Designing a minibinder against an MqsR family toxin

The binder covers a mixed surface on its target, a type II toxin-antitoxin system MqsR family toxin from Bacteroidota. A helix bearing both acidic and basic side chains borders strands that display tyrosines, a histidine and further positive charges. Beside them are a loop near the C-terminus, with an aspartate, a phenylalanine and prolines, and a hydrophobic stretch at the N-terminus.

Target sequence: MIELPNTVDNIELVQEFINETRERISNGVDITFTAKANSELEDLMLEYDITVEDIEHTILNLTPENYYRGIDPSGKADFNVCAFRAFVGKDNVEIYLKYGLEEDGLQILVFSNHIPDFPMNQPFKS

Starting binder, a helical chain of 64 residues: MLSREEYEILKKFLEDAIELLENGEFDIKKFEESFKPISEQMEDKEDLEDMLEEFLNYVKSILQ

Structure prediction before any mutation:
Amino acid sequence: MIELPNTVDNIELVQEFINETRERISNGVDITFTAKANSELEDLMLEYDITVEDIEHTILNLTPENYYRGIDPSGKADFNVCAFRAFVGKDNVEIYLKYGLEEDGLQILVFSNHIPDFPMNQPFKS
Amino acid sequence: MLSREEYEILKKFLEDAIELLENGEFDIKKFEESFKPISEQMEDKEDLEDMLEEFLNYVKSILQ
Repeated sequence: MIELPNTVDNIELVQEFINETRERISNGVDITFTAKANSELEDLMLEYDITVEDIEHTILNLTPENYYRGIDPSGKADFNVCAFRAFVGKDNVEIYLKYGLEEDGLQILVFSNHIPDFPMNQPFKS
Repeated sequence: MLSREEYEILKKFLEDAIELLENGEFDIKKFEESFKPISEQMEDKEDLEDMLEEFLNYVKSILQ
């Protein structure tokens, strides 16, 4: 059954997600990428000269204004997931950036980092 | 990753659905019925679900 997303957007939860991301990185947790996300990053590198470090920099500088959608309805149960309208590299390339924080604190995992297939809104941008 | 052919089929289907949405004719149940045969021919279900997620979030943003 296909349903429109029911997740209630909550700016405080988005801020907590972003804060936890930064705290994990400051404690030495690496940002890792799924096979799909690595393939997408390879395309970004080839077309826009975007590096892994550019993606990592973008993640570290996210704010709630970048938030697009939280919690992937596909049920990736071991991760808390948010998607962002993000801008990466020297040319400020717009990407759909989806990443998760593993519940046990061991991983930060990028699921998607590609040119958006559809326009993205930013619920918390004034 | 979806092949180029699979991606183009899916993208066209979803763009047609956006046109229906813009005309006030979008129906989620009809969309689901039409989507099923499209989804069954896609090999990479993860890419399919990711693109569907982007689409449904966009639909929601228009309907708000």

All structures here are computer models, and the effects on binding are predicted from those models rather than measured. Each round makes one or more replacements in the current lead, meaning the best design so far.

Round 1 makes K60Y in the binder's third helix, and the variant is predicted to bind worse than the starting design. Lys60 rests against target Pro5 and hydrogen bonds to its backbone. Tyrosine lies against target Leu4 instead and makes no such bond. Binder Lys11 and Glu54 also lose hydrogen bonds, which suggests that the new ring contact does not repay the polar losses. Lys60 stays.

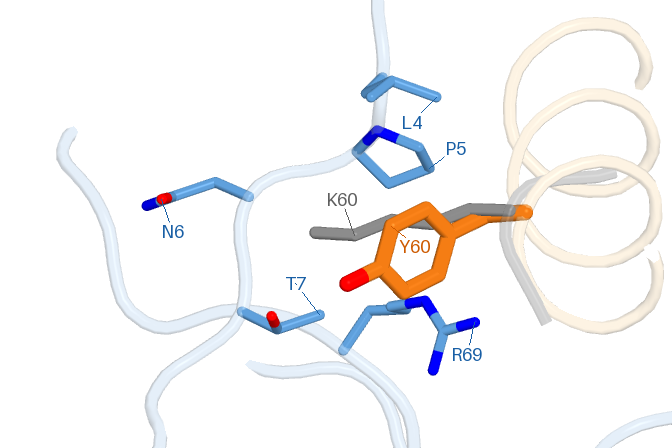
K60Y near target Leu4, Pro5 and Arg69, with the old side chain in gray, the new one in orange and target residues in blue. The close-ups each come from a single predicted structure, whose polar contacts are dashed; only those that persist from model to model count as bonds in the text.

In round 2, E54M is predicted to bind about as well as the starting design. Glu54, in the third helix, hydrogen bonds to target His114 and the backbone of Asp117, but sits near that aspartate's negative charge. Methionine gives up the bonds and spreads across target Tyr68, Tyr96, Pro116, Asp117, Phe118 and Met120. Wider packing and less repulsion may offset the lost bonds. The replacement is not kept.

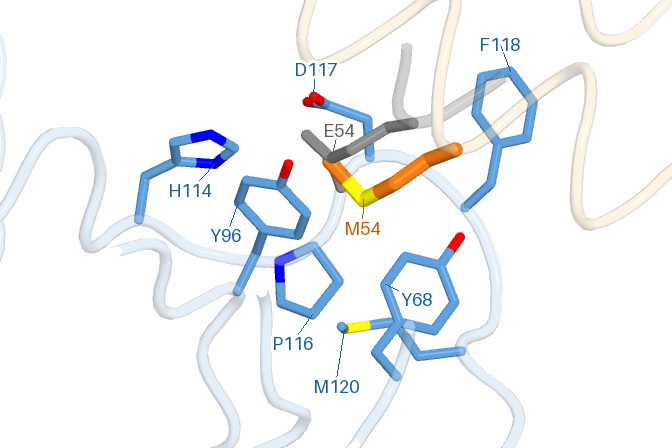
E54M among target Tyr68, Tyr96, His114, Asp117 and Phe118.

Round 3 tries F31A in the second helix, giving a design predicted to bind worse. Phe31 leans on target Ile2, which alanine hardly reaches. Removing the ring probably costs hydrophobic contact with the target's N-terminus, and the starting design remains the current lead.

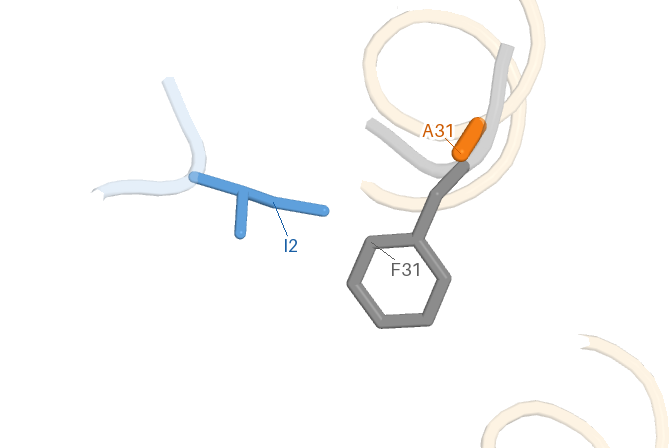
F31A beside target Ile2.

With D50E in round 4, the design is predicted to bind far better. Asp50, in the third helix, forms salt bridges with target Lys36 and Lys98 and a hydrogen bond with Ser112. Glutamate keeps all of these, and its packing shifts from target Lys36 to Tyr96. The extra methylene may let the carboxylate meet its partners with less strain, though it is still near target Glu40. Elsewhere, binder Tyr7 settles against target Asp117, while binder Glu53 loses its salt bridge to target Lys98. This variant becomes the current lead.

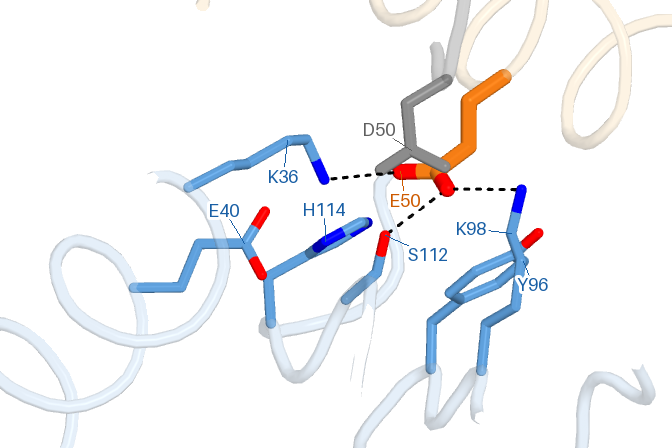
D50E with target Lys36, Glu40, Tyr96, Lys98 and Ser112.

Round 5 brings E32D to the second helix and is predicted to bind better. Both acids lie against target Met1 and Ile2 and hydrogen bond to the Ile2 backbone, so the local contacts do not explain the gain. It may come from a closer fit along the target's N-terminus, where binder Phe35 meets Ile2, binder Val59 meets Leu4 and binder Lys60 bonds to the Pro5 backbone. The current lead now carries D50E+E32D.

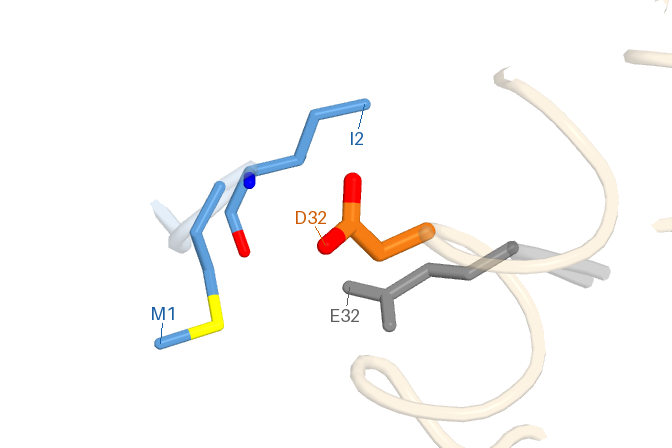
E32D next to target Met1 and Ile2.

Round 6 combines D32W+Y58S, and the pair is predicted to bind far worse. Tryptophan still contacts target Ile2 but loses the backbone hydrogen bond and the contact with target Met1. In the third helix, Tyr58 lies against target Phe118 and Pro119, which the small, polar serine only grazes. Uncovering that hydrophobic patch is a plausible cost, although the two effects cannot be separated. Neither replacement is kept.

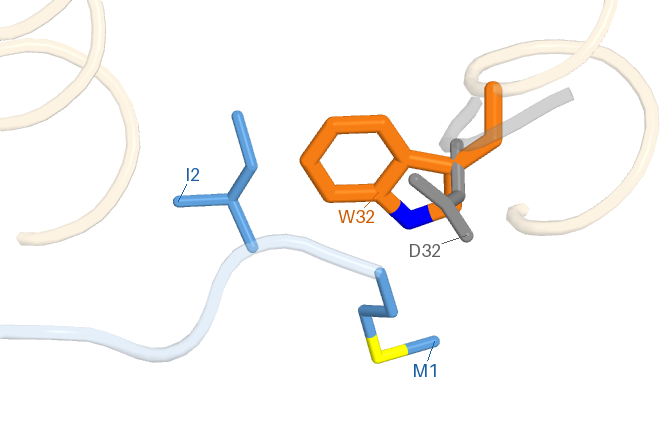
D32W next to target Met1 and Ile2.

M1Y, in round 7, is predicted to bind worse. The binder's Met1 sits in its opening loop, against Lys36 and Ser39 of the target helix. Tyrosine keeps those contacts, reaches target Ala35 and hydrogen bonds to its backbone. The contacts offer no clear reason for the decline, and the current lead stands.

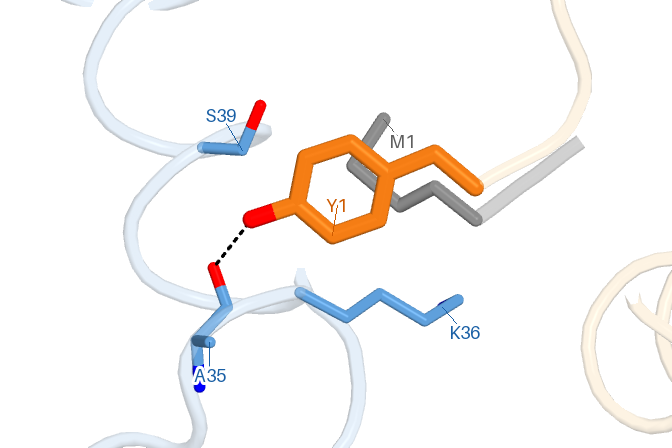
M1Y alongside target Ala35, Lys36 and Ser39.

Round 8 puts M1S at the same position, and predicted binding is essentially unchanged. Serine leaves target Lys36 and Ser39 and finds no lasting partner, which suggests that methionine's contacts there contribute little. The replacement is not carried forward.

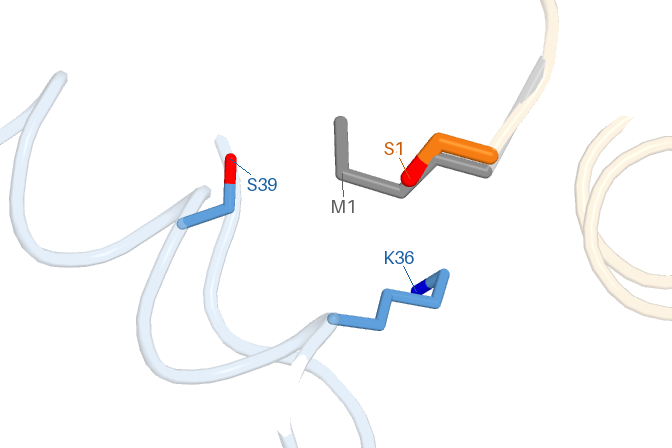
M1S with target Lys36 and Ser39.

In round 9, E53H+Y58R yields a design predicted to bind far worse. In the current lead, binder Glu53 forms a salt bridge with target Arg69 and a hydrogen bond with Tyr96, while binder Tyr58 covers target Phe118 and Pro119. The variant cannot be placed reliably on the target, so its contacts are unknown. Histidine removes a complementary charge and arginine brings a charge to a hydrophobic patch, and either could contribute. Both are dropped.

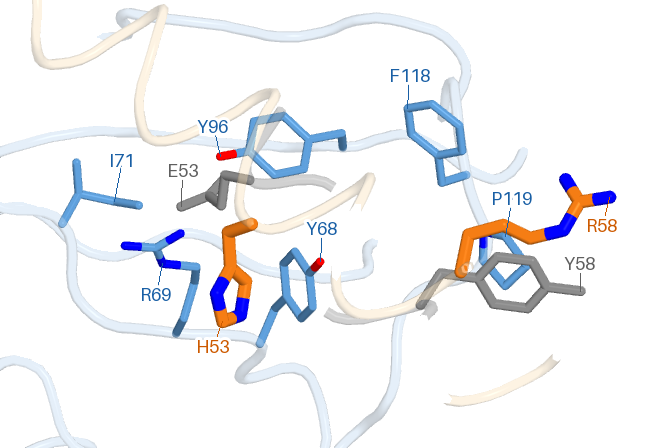
E53H+Y58R with target Arg69, Tyr96, Phe118 and Pro119.

Round 10 makes M1R+E15D, which is predicted to bind better. Where methionine only rests on the target helix, Arg1 hydrogen bonds to the side chain and backbone of target Ser39, lies along Glu40 and forms a salt bridge with Asp43. A long, positive side chain suits this acidic stretch. In the binder's first helix, Glu15 has no lasting contact and Asp15 only brushes target Phe118. The contacts make arginine the likelier contributor, but neither replacement is tested alone. Both join the current lead.

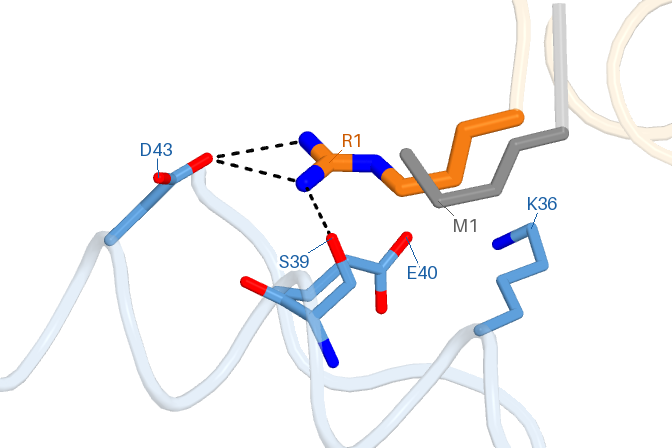
M1R beside target Lys36, Ser39, Glu40 and Asp43.

The round 11 variant, E54Q+N57Y, is predicted to bind much like the current lead. Gln54 trades a like-charge encounter with target Asp117 for a hydrogen bond to its side chain, but loses the bonds to target His114 and the Phe118 backbone. Asn57 hydrogen bonds to target Tyr68 and Asn121, whereas Tyr57 bonds to target Thr7 and Arg69 and extends over Pro5. Gains and losses may roughly cancel, and neither replacement is adopted.

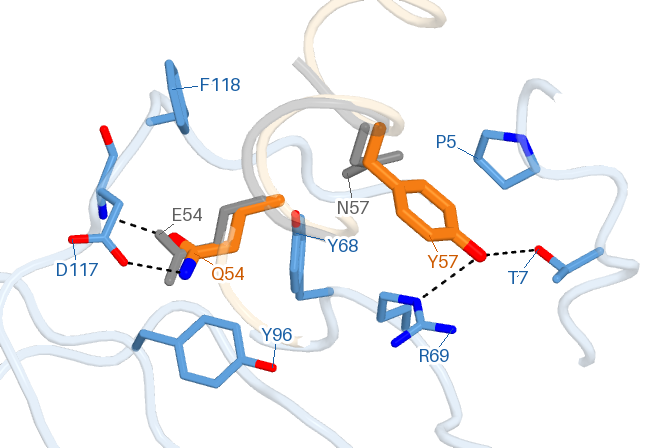
E54Q+N57Y among target Pro5, Thr7, Tyr68, Arg69 and Asp117.

Round 12 introduces Y7N in the first helix, and the result is predicted to bind far worse. Binder Tyr7 both lies against target Asp117 and hydrogen bonds to it. Asparagine can also donate hydrogen bonds, but here it holds no stable contact with the target, probably because it is too short to span the gap. Tyr7 is retained.

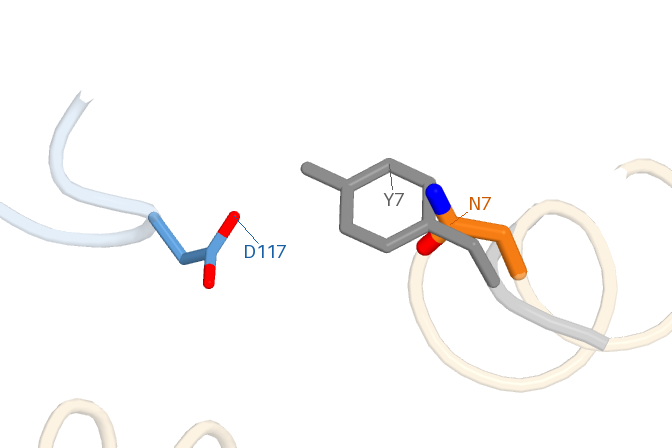
Y7N with target Asp117.

L21A+E54M, in round 13, is predicted to bind far worse. Met54 again exchanges glutamate's hydrogen bonds for packing along the target loop, including Pro116 and Met120. Neither leucine nor alanine at position 21, in the first helix, keeps contact with the target. Since E54M alone is neutral in round 2, a loss of support within the binder from Leu21 is possible, and binder Arg1 and Tyr7 do lose packing. However, the current lead has changed since that round, so methionine may share the cost. The pair is discarded.

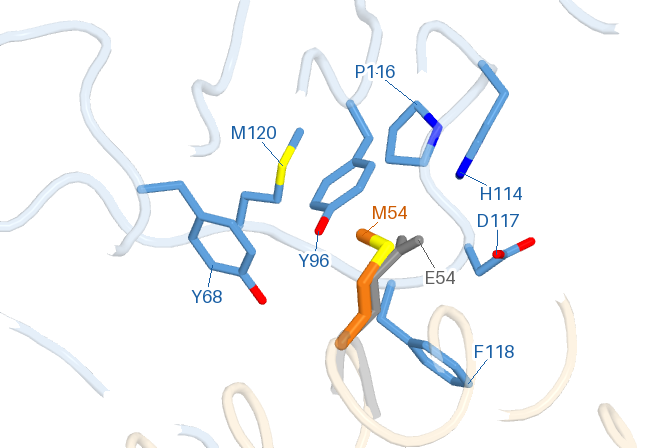
E54M with target Tyr96, His114, Pro116, Asp117, Phe118 and Met120.

Round 14 changes the far end of the third helix with N57D+K60R, and this design is predicted to bind far worse. Asp57 gains a salt bridge with target Arg69 but gives up asparagine's hydrogen bonds to target Tyr68 and Asn121. Arg60 rests on target Thr7, whereas Lys60 by now only skims target Leu4. Binder Arg1 also loses packing on the target helix. The new charge pair apparently cannot cover these losses, though neither replacement can be singled out. The current lead is unchanged.

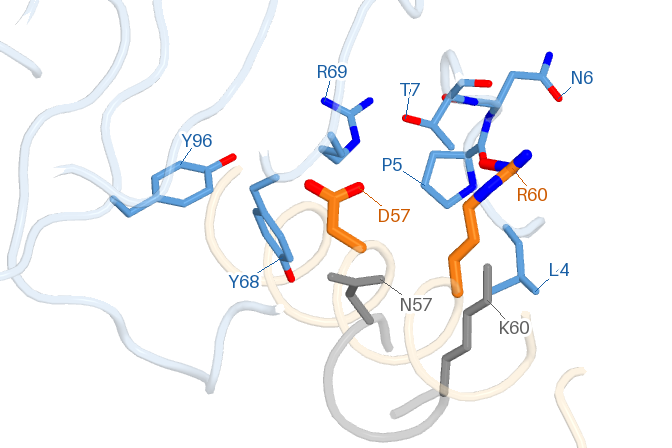
N57D+K60R near target Leu4, Thr7, Tyr68 and Arg69.

In round 15, E53Q leaves predicted binding about where it is. Glutamine loses the salt bridge to target Arg69 and the hydrogen bond to Tyr96, making only glancing contact with target Pro5 and Arg69. Meanwhile binder Asp32, Val59 and Lys60 regain contacts along the target's N-terminus. These may compensate, or the salt bridge may be worth little. Glu53 stays.

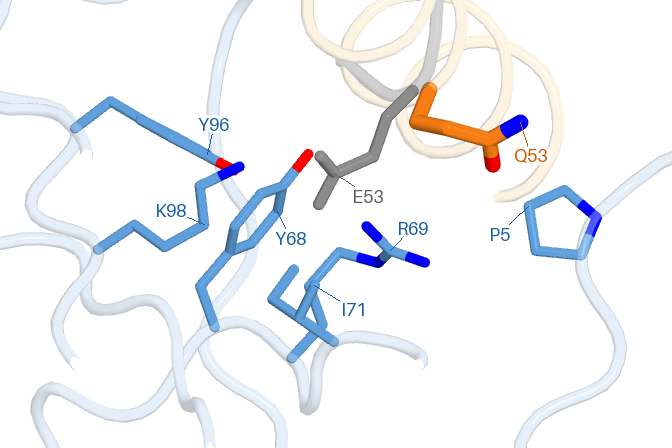
E53Q with target Pro5, Arg69, Tyr96 and Lys98.

Round 16 tests K12S+E54M, a combination predicted to bind far worse. Binder Lys12, in the first helix, has no regular partner on the target, while Glu54 bonds to target His114 and the backbone of Asp117 and Phe118. No dependable bound arrangement emerges for the variant, so there are no new contacts to compare. Serine's lower tendency to form helices might add to the loss of glutamate's bonds, but the cause is unresolved. Neither replacement is kept.

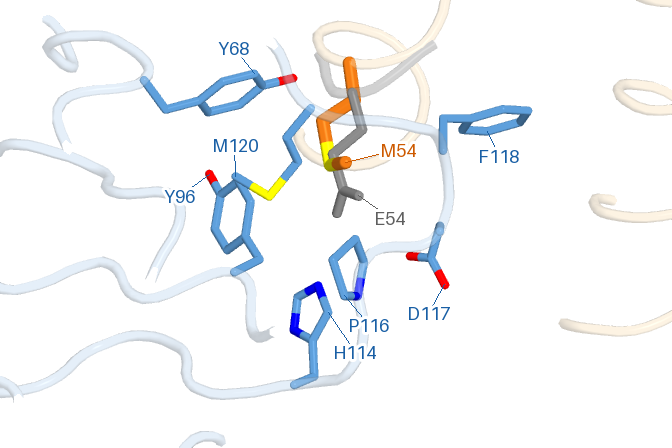
E54M, with the variant laid onto the earlier design's pose, near target Tyr96, His114, Asp117 and Phe118.

The best design overall is the one from round 10. It carries M1R+E15D+E32D+D50E, has a confidently modelled interface and is predicted to bind far better than the starting design.

Final sequence: RLSREEYEILKKFLDDAIELLENGEFDIKKFDESFKPISEQMEDKEDLEEMLEEFLNYVKSILQ

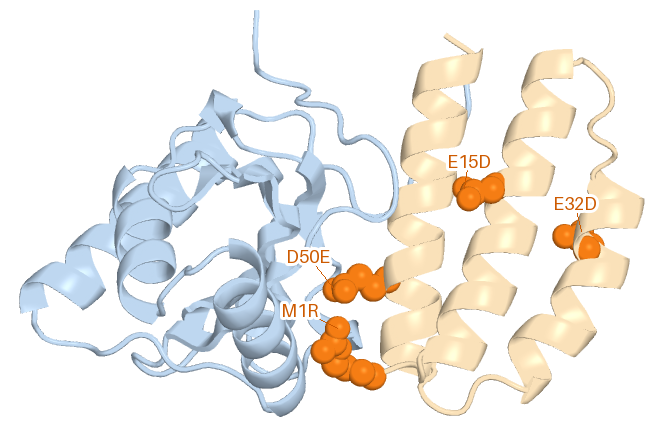
The whole final complex, with the target in pale blue, the binder in pale orange and the side chains of M1R+E15D+E32D+D50E as orange spheres.

The predictions favor a binder whose third helix carries most of the interface. The clearest preference is for glutamate over aspartate at position 50, reaching target Lys36, Lys98 and Ser112 while lying against Tyr96. From the first helix, position 7 needs a long hydrogen bond donor such as tyrosine to meet target Asp117. Binder Leu14, Met51, Phe55 and Tyr58 supply a hydrophobic cover for target Phe118, while binder Glu54 and Asn57 add hydrogen bonds nearby. Aspartate is preferred to glutamate at position 32, and phenylalanine to alanine at 31. Arginine at position 1, facing target Asp43, is favored in combination with binder Asp15, and position 53 tolerates a neutral amide.

The predictions argue against shrinking binder Tyr7 or Phe31 and against tyrosine at positions 1 or 60. Changes to Tyr58 also warrant caution, as do N57D+K60R and Met54 paired with L21A or K12S, though that evidence comes only from double replacements. Extra packing or an extra salt bridge does not by itself improve predicted binding on this surface, especially when existing hydrogen bonds are given up to make it.